User: The target is a DUF7086 domain-containing protein from Prunus: MLKQRKPEYIEAPFPWAAPKRATVHSLEYLHSNRIGTISGLVQCQKCDESYEISYDLRQKFTEIASYISEHKSSMHDRAPTVWMNPALPDCKHCDQRNCMKPVISKKRSINWLFLFLGQMLGCCQTSELKYFCKHTKNHRTGAKDRVLHLTYLGIYKQLAPHWTP
The starting antibody Fv is: VH: QVQLVQSGAEVKKPGSSVKVSCKASGGSSTFIFYSISWVRQAPGQGLEWMGGILPFIGITNYAQKFQGRVTITADESTSTAYMELSSLRSEDTAVYYCARRTLNDNDVVWGQGTTVTVSS VL: DIQMTQSPSSVSTSVGDRVTITCRASQDIGNGRAWYQQKPGKAPKLLIYDETTLVSGVPSRFSGSGSGTDFTLTISTLQPEDFATYYCQQYKIFPRTFGGGTKVDIK

Folding the sequences together gives this model.
């Protein structure tokens, strides 16, 4: 019995997401469409208050790109501690520190760019990161630190595909 | 149709520095999103990648052979990339090219080349 | 740095011949590899990128193939305009590196 193929295109869950699984638009596309602010929902682990936070695309991408440039050779294809154990924002309502966890939805609706810019991809379950690797034709076997590393570099390449040659 | 126009030929003494420019035209609004690479070719020799820059954030990467002697920069306001090579030696005599991908990412456009001659 | 070992360094051949040029990377570079053609006095021209993708306008007699560390450029039926020097390049890992080149000359 033949298996049915999943549709190649999906409804884009965010303005910065392409209509394809596990795919964000490039920096050029985002700039051309006046998308310079990336937002996502976070929830306090203590008081359960939820609200949207926003990142400046250029500023946050610069921070991550600089980190990768400086530390790439020492990573040995595994996510560093700072990616595995993300620093979370403080709650503006109850003043609890390091407690605003991103709200992560169904795999095809994950806000990949928001999680990337906030350096919160480590909040994903391993199965969610393996979903990203599957749909971006990356190696998807291994421990969480390997697939998290691949996910960070995969999103980086989607954003800046012209960083070669 | 982006075009890359480089600065003119230079004759330099050993120990000095050279700075070659590479101006992009026909793609000014996209300049910062495309990496600019620098490649050189000594007379009768092969192609040698020196380094590149992503102008959006100013991140560079250099071949280890040139680390410490090469500086690549970009100026968004003029859509121009620069390559400066210091402590010149006679073996740095070469044609220096800049290159980047085209707007539809189907090809690579090259500058016309800049001949740098290092002689005493 | 990834070393790219290209062979042969030159080949003497005739119009209509099949030409095969090989390149070996010092480690796995996936499909982050390209082939360039260069004629004397001119800048290089990209022929193939991402291992097998022909640049628009490049004749179909050019093809790329390979896996792991080894890959090839094939010219199925050499034409007079194909006498040139050919370079492989990897762009999977910084720094980018070129092979040493293969000069394709008329016999």
């Amino acid at each position: 019995m033949l298996k049915q193929r999943k549709p190649e295109y999906i409804e884009a869950p965010f303005p910065w997401a392409a209509p394809k699984r596990a795919t964000v638009h490039s920096l050029e596309y985002l700039h051309s469409n006046r998308i310079g602010t990336i937002s996502g929902l976070v929830q306090c682990q203590k008081c359960d208050e939820s609200y949207e936070i926003s990142y400046d695309l250029r500023q946050k991408f610069t921070e991550i790109a600089s980190y990768i440039s400086e530390h790439k050779s020492s990573m040995h294809d595994r996510a560093p501690t700072v990616w595995m154990n993300p620093a979370l924002p403080d709650c503006k309502h109850c003043d609890q520190r390091n407690c605003m966890k991103p709200v992560i939805s169904k795999k095809r609706s994950i806000n990949w760019l928001f999680l990337f810019l906030g350096q919160m991809l480590g909040c994903c379950q391993t199965s969610e990161l393996k979903y990203f690797c599957k749909h971006t034709k990356n190696h998807r076997t291994g421990a969480k630190d390997r697939v998290l590393h691949l996910t960070y570099l995969g999103i980086y390449k989607q954003l800046a595909p012209h960083w070669t040659p | 149709q982006v075009q890359l126009v480089q600065s003119g030929a230079e004759v330099k003494k050993p120990g000095s520095s050279v700075k070659v420019s590479c101006k992009a035209s026909g793609g000014s609004s996209t300049f910062i999103f495309y990496s600019i690479s620098w490649v050189r070719q000594a007379p009768g020799q092969g192609l040698e990648w020196m380094g590149g820059i992503l102008p959006f954030i100013g991140i560079t990467n250099y071949a280890q052979k040139f680390q410490g002697r090469v500086t690549i920069t970009a100026d968004e306001s003029t859509s121009t990339a620069y390559m400066e090579l210091s402590s010149l030696r006679s073996e740095d005599t070469a044609v220096y090219y800049c290159a980047r991908r085209t707007l539809n990412d189907n090809d690579v456009v090259w500058g016309q080349g800049t001949t740098v001659t290092v002689s005493s | 740095d990834i070393q790219m070992t290209q062979s042969p360094s030159s080949v003497s051949t005739s119009v209509g011949d099949r030409v095969t040029i090989t390149c070996r990377a010092s480690q796995d570079i996936g499909n982050g590899r390209a082939w360039y053609q260069q004629k004397p006095g001119k800048a290089p021209k990209l022929l193939i990128y991402d291992e097998t993708t022909l640049v628009s306008g490049v004749p179909s007699r050019f093809s790329g193939s390979g896996s792991g560390t080894d890959f090839t450029l094939t010219i199925s039926t050499l034409q007079p305009e194909d006498f040139a020097t050919y370079y492989c390049q990897q762009y999977k890992i910084f720094p980018r590196t070129f092979g040493g080149g293969t000069k394709v000359d008329i016999k």
Where do they meet?

Model: All structures and binding effects here are computed predictions, not measurements. Numbering is sequential along each chain; binder residues are marked heavy or light, and unmarked residues belong to the target.

The site combines helices with the target's C-terminal loop. Heavy F33 in CDR-H1 rests on L27, E28 and H31, while heavy F56 in CDR-H2 lies against L27, R58 and F61. Heavy Y34 and heavy D105 meet the loop at H162, and several side chains surround W163.

User: What does heavy S37Y/I57N with light R96Y do to binding?

Model: Predicted binding becomes weaker. In the baseline, heavy I57 covers F61 and T62, light R96 grazes T164, and heavy S37 has no stable contact. The variant cannot be placed reliably, so the cause is unclear.

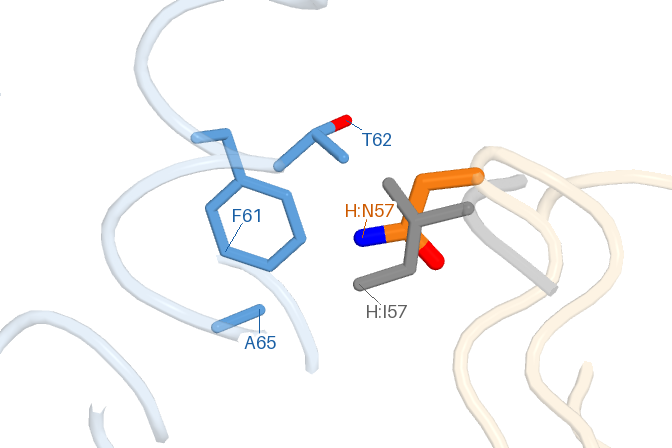
Heavy I57N near F61, T62 and A65, with the old side chain gray, the new one orange and target residues blue. The close-ups each come from a single predicted structure, whose polar contacts are dashed; the text counts only contacts that most of the models share.

User: Characterise the effect of heavy T30Q/F33L/I59Y/D105T.

Model: Very unfavourable: predicted binding suffers greatly. The substitutions alter the ring on L27, E28 and H31, the isoleucine against A65 and W163, and the aspartate hydrogen-bonded to H162. Heavy T30 only brushes E28. Without a trustworthy new pose, blame cannot be assigned.

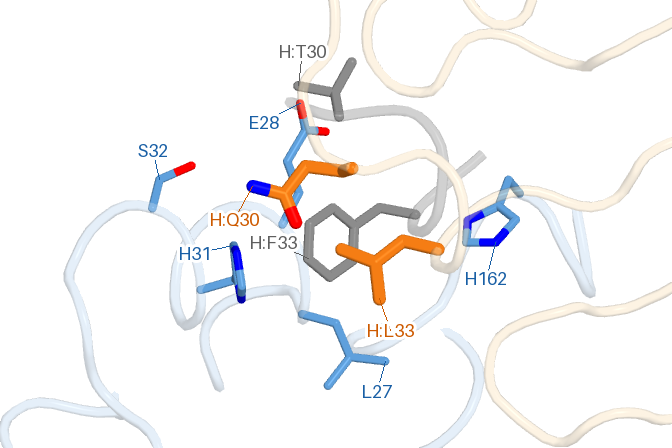
Heavy F33L/T30Q near L27, E28 and H31.

User: Does heavy Y34F/F56L with light R96K raise, lower or preserve binding?

Model: It lowers predicted binding. Heavy Y34, on H162, loses its hydroxyl, and light R96 shortens near T164. Leucine may cover L27, R58 and F61 less well than the heavy F56 ring, but the pose is too uncertain to tell.

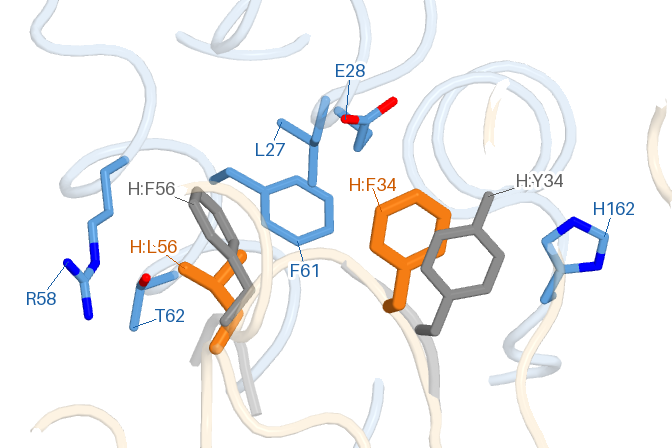
Heavy F56L/Y34F near L27, R58, F61 and H162.

User: Verdict on heavy F56Y?

Model: Strongly beneficial in the prediction, and it becomes the baseline. The residue keeps its packing and its backbone hydrogen bond to R58, while the new hydroxyl bonds to the R58 backbone. Elsewhere, heavy R101 reaches H162 and light R96 bonds to the T164 backbone, though heavy I59 leaves W163. The hydroxyl plausibly helps settle this particular pose.

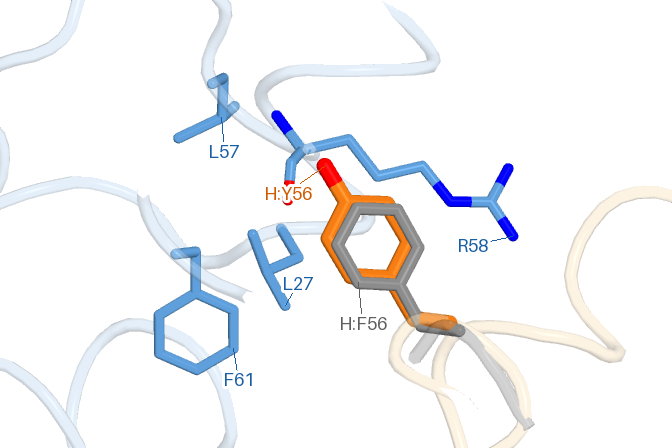
Heavy F56Y among L27, L57, R58 and F61.

User: Tell me plainly whether heavy I32T/Y56W/I59A helps or harms.

Model: It harms predicted binding. Tryptophan adds contact with L57 but lacks the hydroxyl's bond. Heavy A59 meets W163 instead of A65 and S66, heavy T32 loses a faint R58 contact, and light R96 loses its T164 bond. Extra ring surface apparently cannot offset these changes.

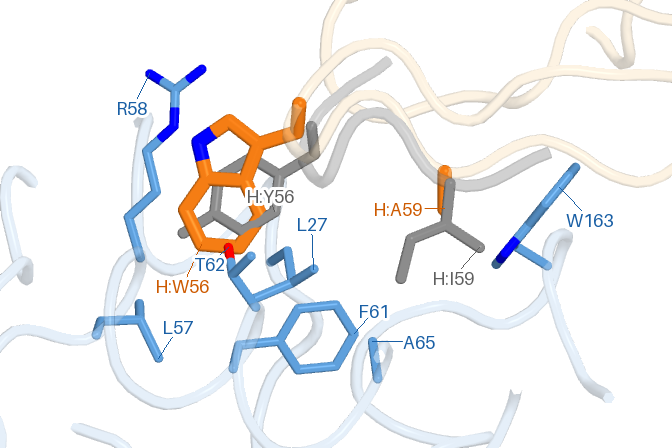
Heavy Y56W/I59A near L57, R58, A65 and W163.

User: Say we introduce heavy I57T/L103V/N104D. Gain, loss or no real change?

Model: A predicted gain, and all three carry forward. Heavy T57 still covers F61 and T62 with a smaller, more polar side chain. In CDR-H3, heavy V103 gives up the leucine's E28 contact, and heavy position 104 has no stable partner before or after. Light F94 also leaves T164. These contacts do not explain the improvement.

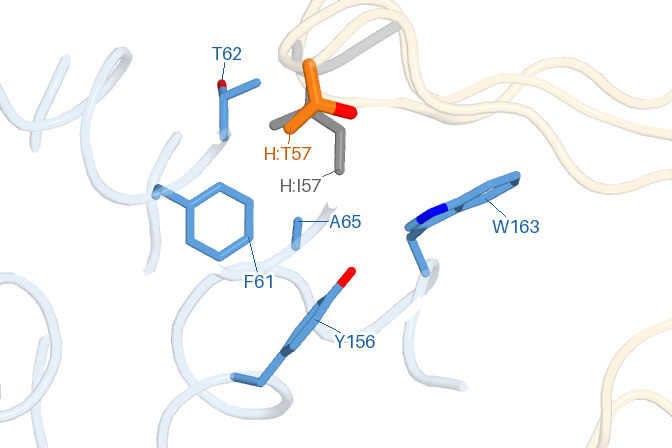
Heavy I57T beside F61 and T62.

User: What consequence does light F94Y have?

Model: Predicted binding becomes stronger, making this the baseline. This CDR-L3 residue trades packing against W163 and P165 for a hydrogen bond to T164, while heavy R101 picks up P165. A polar tip seems to suit the target's threonine.

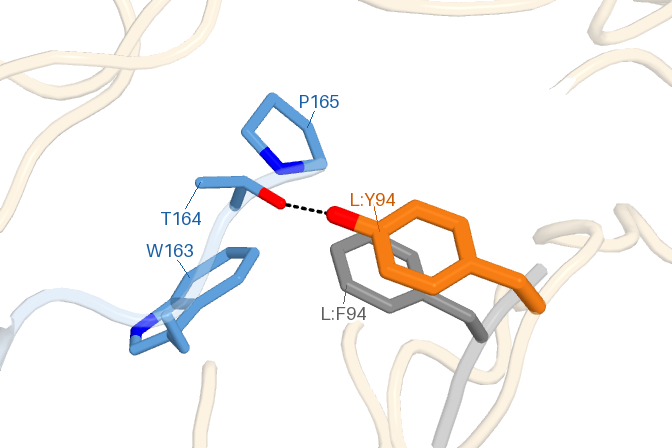
Light F94Y beside W163, T164 and P165.

User: How would you characterise heavy T30K/P55T/R101Q?

Model: Neutral: predicted binding is about the same, so the baseline stays. Heavy Q101 bonds to the H162 backbone in place of arginine's packing on W163 and P165. The heavy T55 backbone bonds to R58, and heavy K30 only skims E28 and H31. The pose shifts and heavy Y34 loses its bonds to E28 and H162, so gains and losses may cancel.

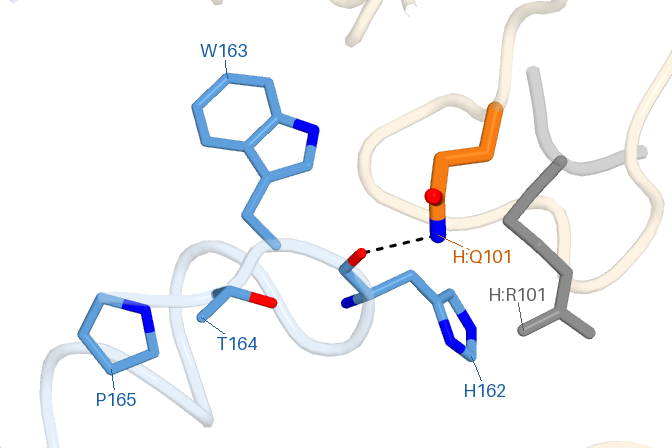
Heavy R101Q beside H162, W163 and P165.

User: Consider heavy R101Q/T102H/D104E/V108I. Is binding raised, lowered or preserved?

Model: Lowered, by prediction. Here heavy Q101 hardly reaches H162, and heavy I108 loses valine's contact with P165. Heavy positions 102 and 104 remain without steady partners. In the shifted pose, heavy S37 also loses its bond to the P165 backbone, suggesting a looser hold on the target's tail.

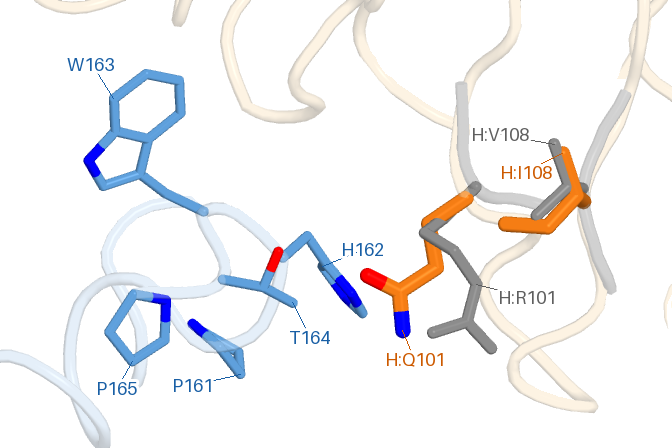
Heavy R101Q/V108I along the target loop from P161 to P165.

User: Your verdict on heavy Y56H/A99G with light Y94N/R96K?

Model: Severely detrimental, as modelled. The smaller heavy H56 ring misses F61, and heavy G99 loses a slight touch on P165. Light N94 bonds to the T164 backbone, but light K96 loses arginine's two bonds to T164 and its P165 packing. The pose shifts, and weakening both the helical and loop patches probably contributes.

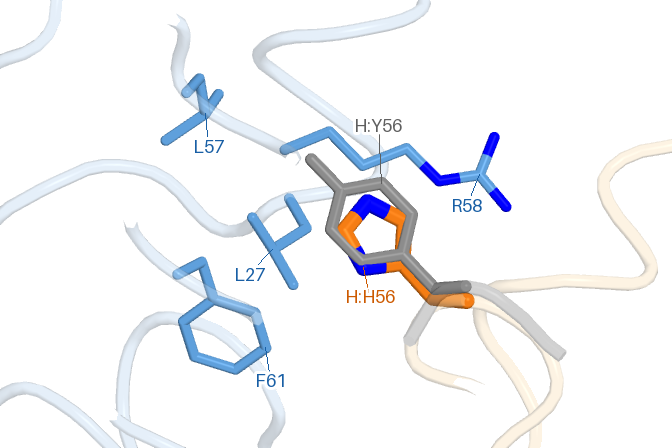
Heavy Y56H near L27, R58 and F61.

User: Does heavy F33L/Y34F/S37W/R101N help or harm?

Model: It harms predicted binding badly. Heavy L33 no longer reaches H31, and heavy F34 lacks the hydroxyl that bonds to E28 and H162. Heavy W37 loses serine's bond to P165, while heavy N101 leaves W163 and P165. The pose moves, and no single loss can be isolated as the cause.

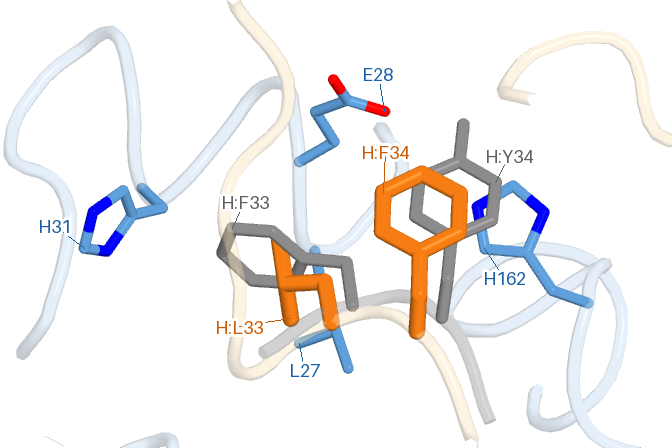
Heavy F33L/Y34F near L27, E28, H31 and H162.

User: Suppose we make heavy P55I/R101L/N106P with light K92D. Gain, loss or no real change?

Model: A predicted gain, giving a new baseline. Heavy L101 moves from arginine's partners, W163 and P165, to H162, joined by heavy P106 at a previously unengaged position. The heavy I55 backbone bonds to R58, and light D92 just brushes K72 and T164.

The shifted pose brings heavy F33 and heavy L54 onto W163, although heavy Y34 loses its bonds. Nonpolar packing around the target's two loop rings may account for the gain, but the credit belongs to the set.

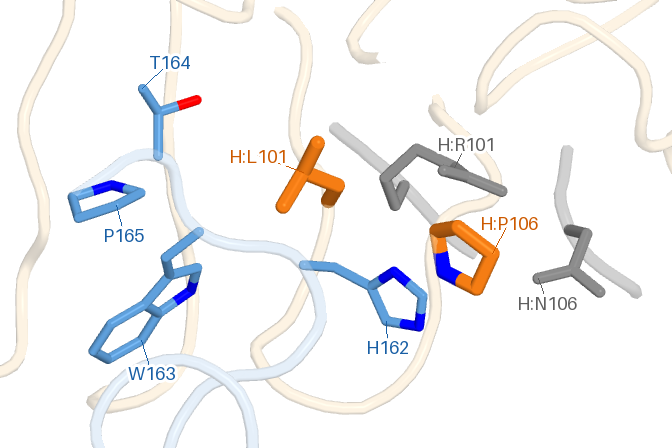
Heavy R101L/N106P near H162 and W163.

User: What happens to binding with heavy F33H/L101Y/P106L?

Model: It is predicted to become much weaker. The more polar heavy H33 keeps E28 and H31 but loses L27 and W163. Neither heavy Y101 nor heavy L106 holds H162, and light R96 loses its T164 bond. This fits a need for snug nonpolar packing here.

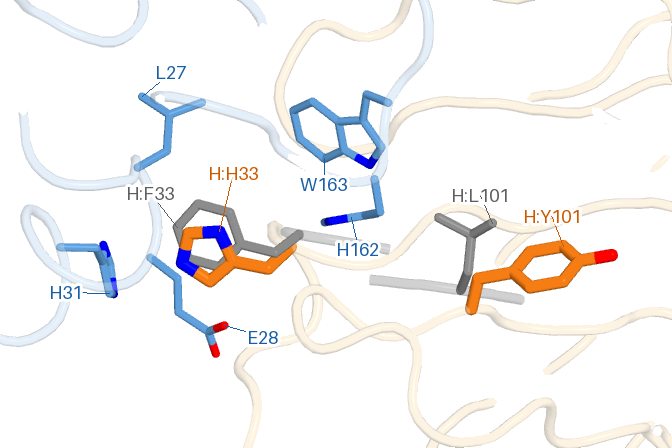
Heavy F33H/L101Y near L27, H31, H162 and W163.

User: Characterise heavy F33Y/S35V/Y56F with light I93V.

Model: Neutral: computed binding is essentially unaltered, and the baseline stays. Heavy Y33 gains a bond to H31 but leaves W163, which heavy V35 now contacts more fully. Heavy V103 loses its H162 bond as heavy D104 gains one, and light V93 stays marginal at T164. Heavy F56 keeps all of tyrosine's current contacts, so the hydroxyl may matter less in this pose, or the other substitutions may compensate.

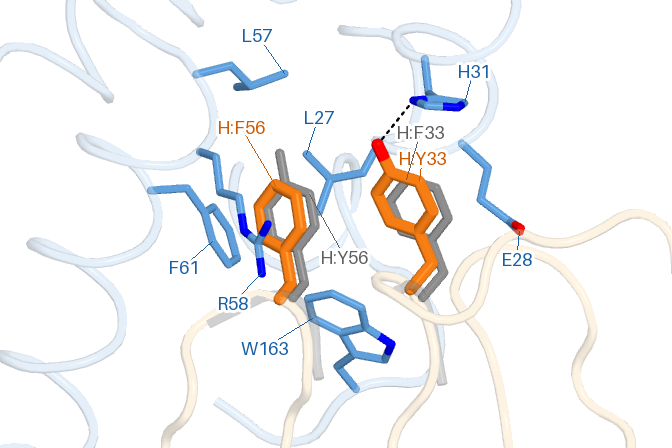
Heavy Y56F/F33Y near L27, H31, R58, F61 and W163.

User: Does heavy S35A raise, lower or preserve binding?

Model: It preserves predicted binding and is not carried forward. Serine and alanine both only graze W163, so this hydroxyl appears dispensable.

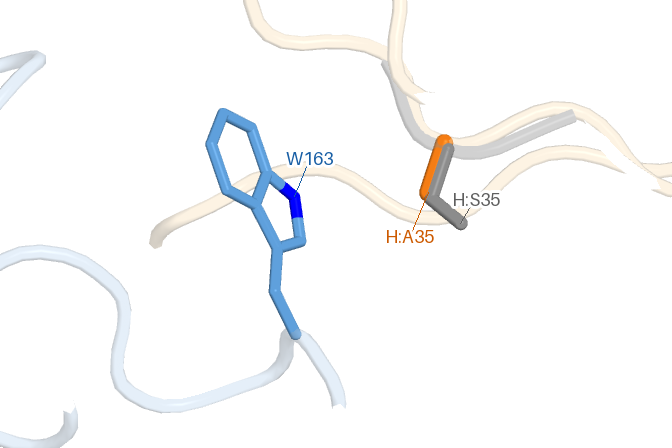
Heavy S35A beside W163.

User: Verdict on heavy N61Y?

Model: Neutral in the prediction, leaving the baseline unchanged. Tyrosine turns a slight touch on S69 into packing, but covering a small polar residue may offer little.

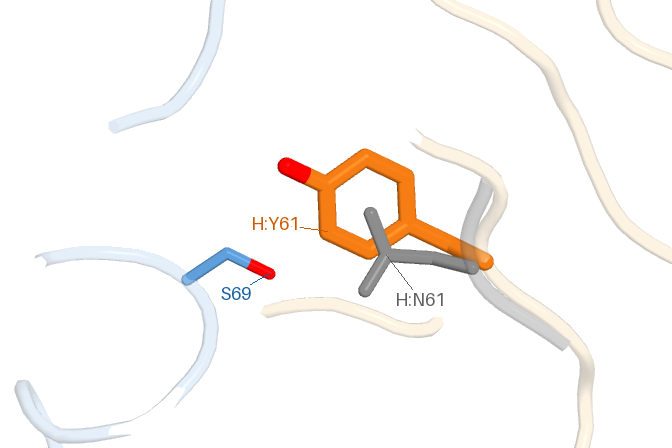
Heavy N61Y beside S69.

User: Which design comes out best overall?

Model: The one carrying heavy P55I/F56Y/I57T/R101L/L103V/N104D/N106P and light K92D/F94Y. It has a confidently modelled interface and far better predicted binding than the start.
Its sequence is: VH: QVQLVQSGAEVKKPGSSVKVSCKASGGSSTFIFYSISWVRQAPGQGLEWMGGILIYTGITNYAQKFQGRVTITADESTSTAYMELSSLRSEDTAVYYCARLTVDDPDVVWGQGTTVTVSS VL: DIQMTQSPSSVSTSVGDRVTITCRASQDIGNGRAWYQQKPGKAPKLLIYDETTLVSGVPSRFSGSGSGTDFTLTISTLQPEDFATYYCQQYDIYPRTFGGGTKVDIK

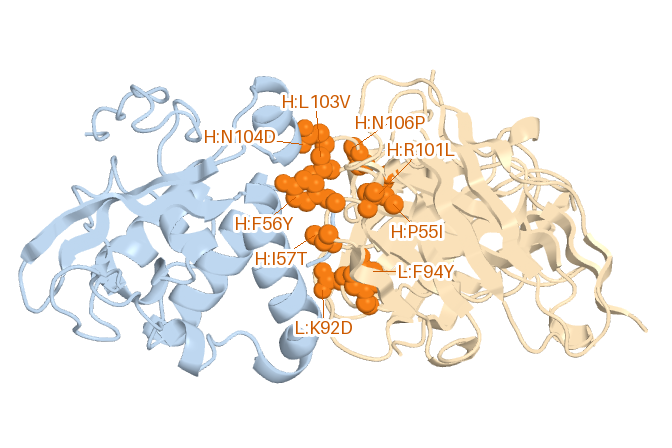
The final complex, with the target pale blue, the binder pale orange and side chains that differ from the start as orange spheres.

User: What does this target want from a binder?

Model: The predictions favour aromatic rings on the helices. At heavy 56, tyrosine against L27, R58 and F61 gives the clearest single gain, though phenylalanine is tolerated in one later combination. Heavy 33 suits phenylalanine, or possibly tyrosine, across L27, E28 and H31. Framework residue heavy E76 supplies a salt bridge to R58 in both the starting and final designs.

On the loop, they favour nonpolar packing around H162 and W163, including heavy L101 and heavy P106, and polar partners near T164. Light R96 hydrogen-bonds there, and tyrosine improves on phenylalanine at light 94, although it ends up packing on T164 rather than bonding.

They discourage leucine or histidine at heavy 33 and 56, tryptophan at heavy 56, bulky rings at heavy 37, and replacing light R96. Those warnings all come from combined substitutions, so each remains an inference.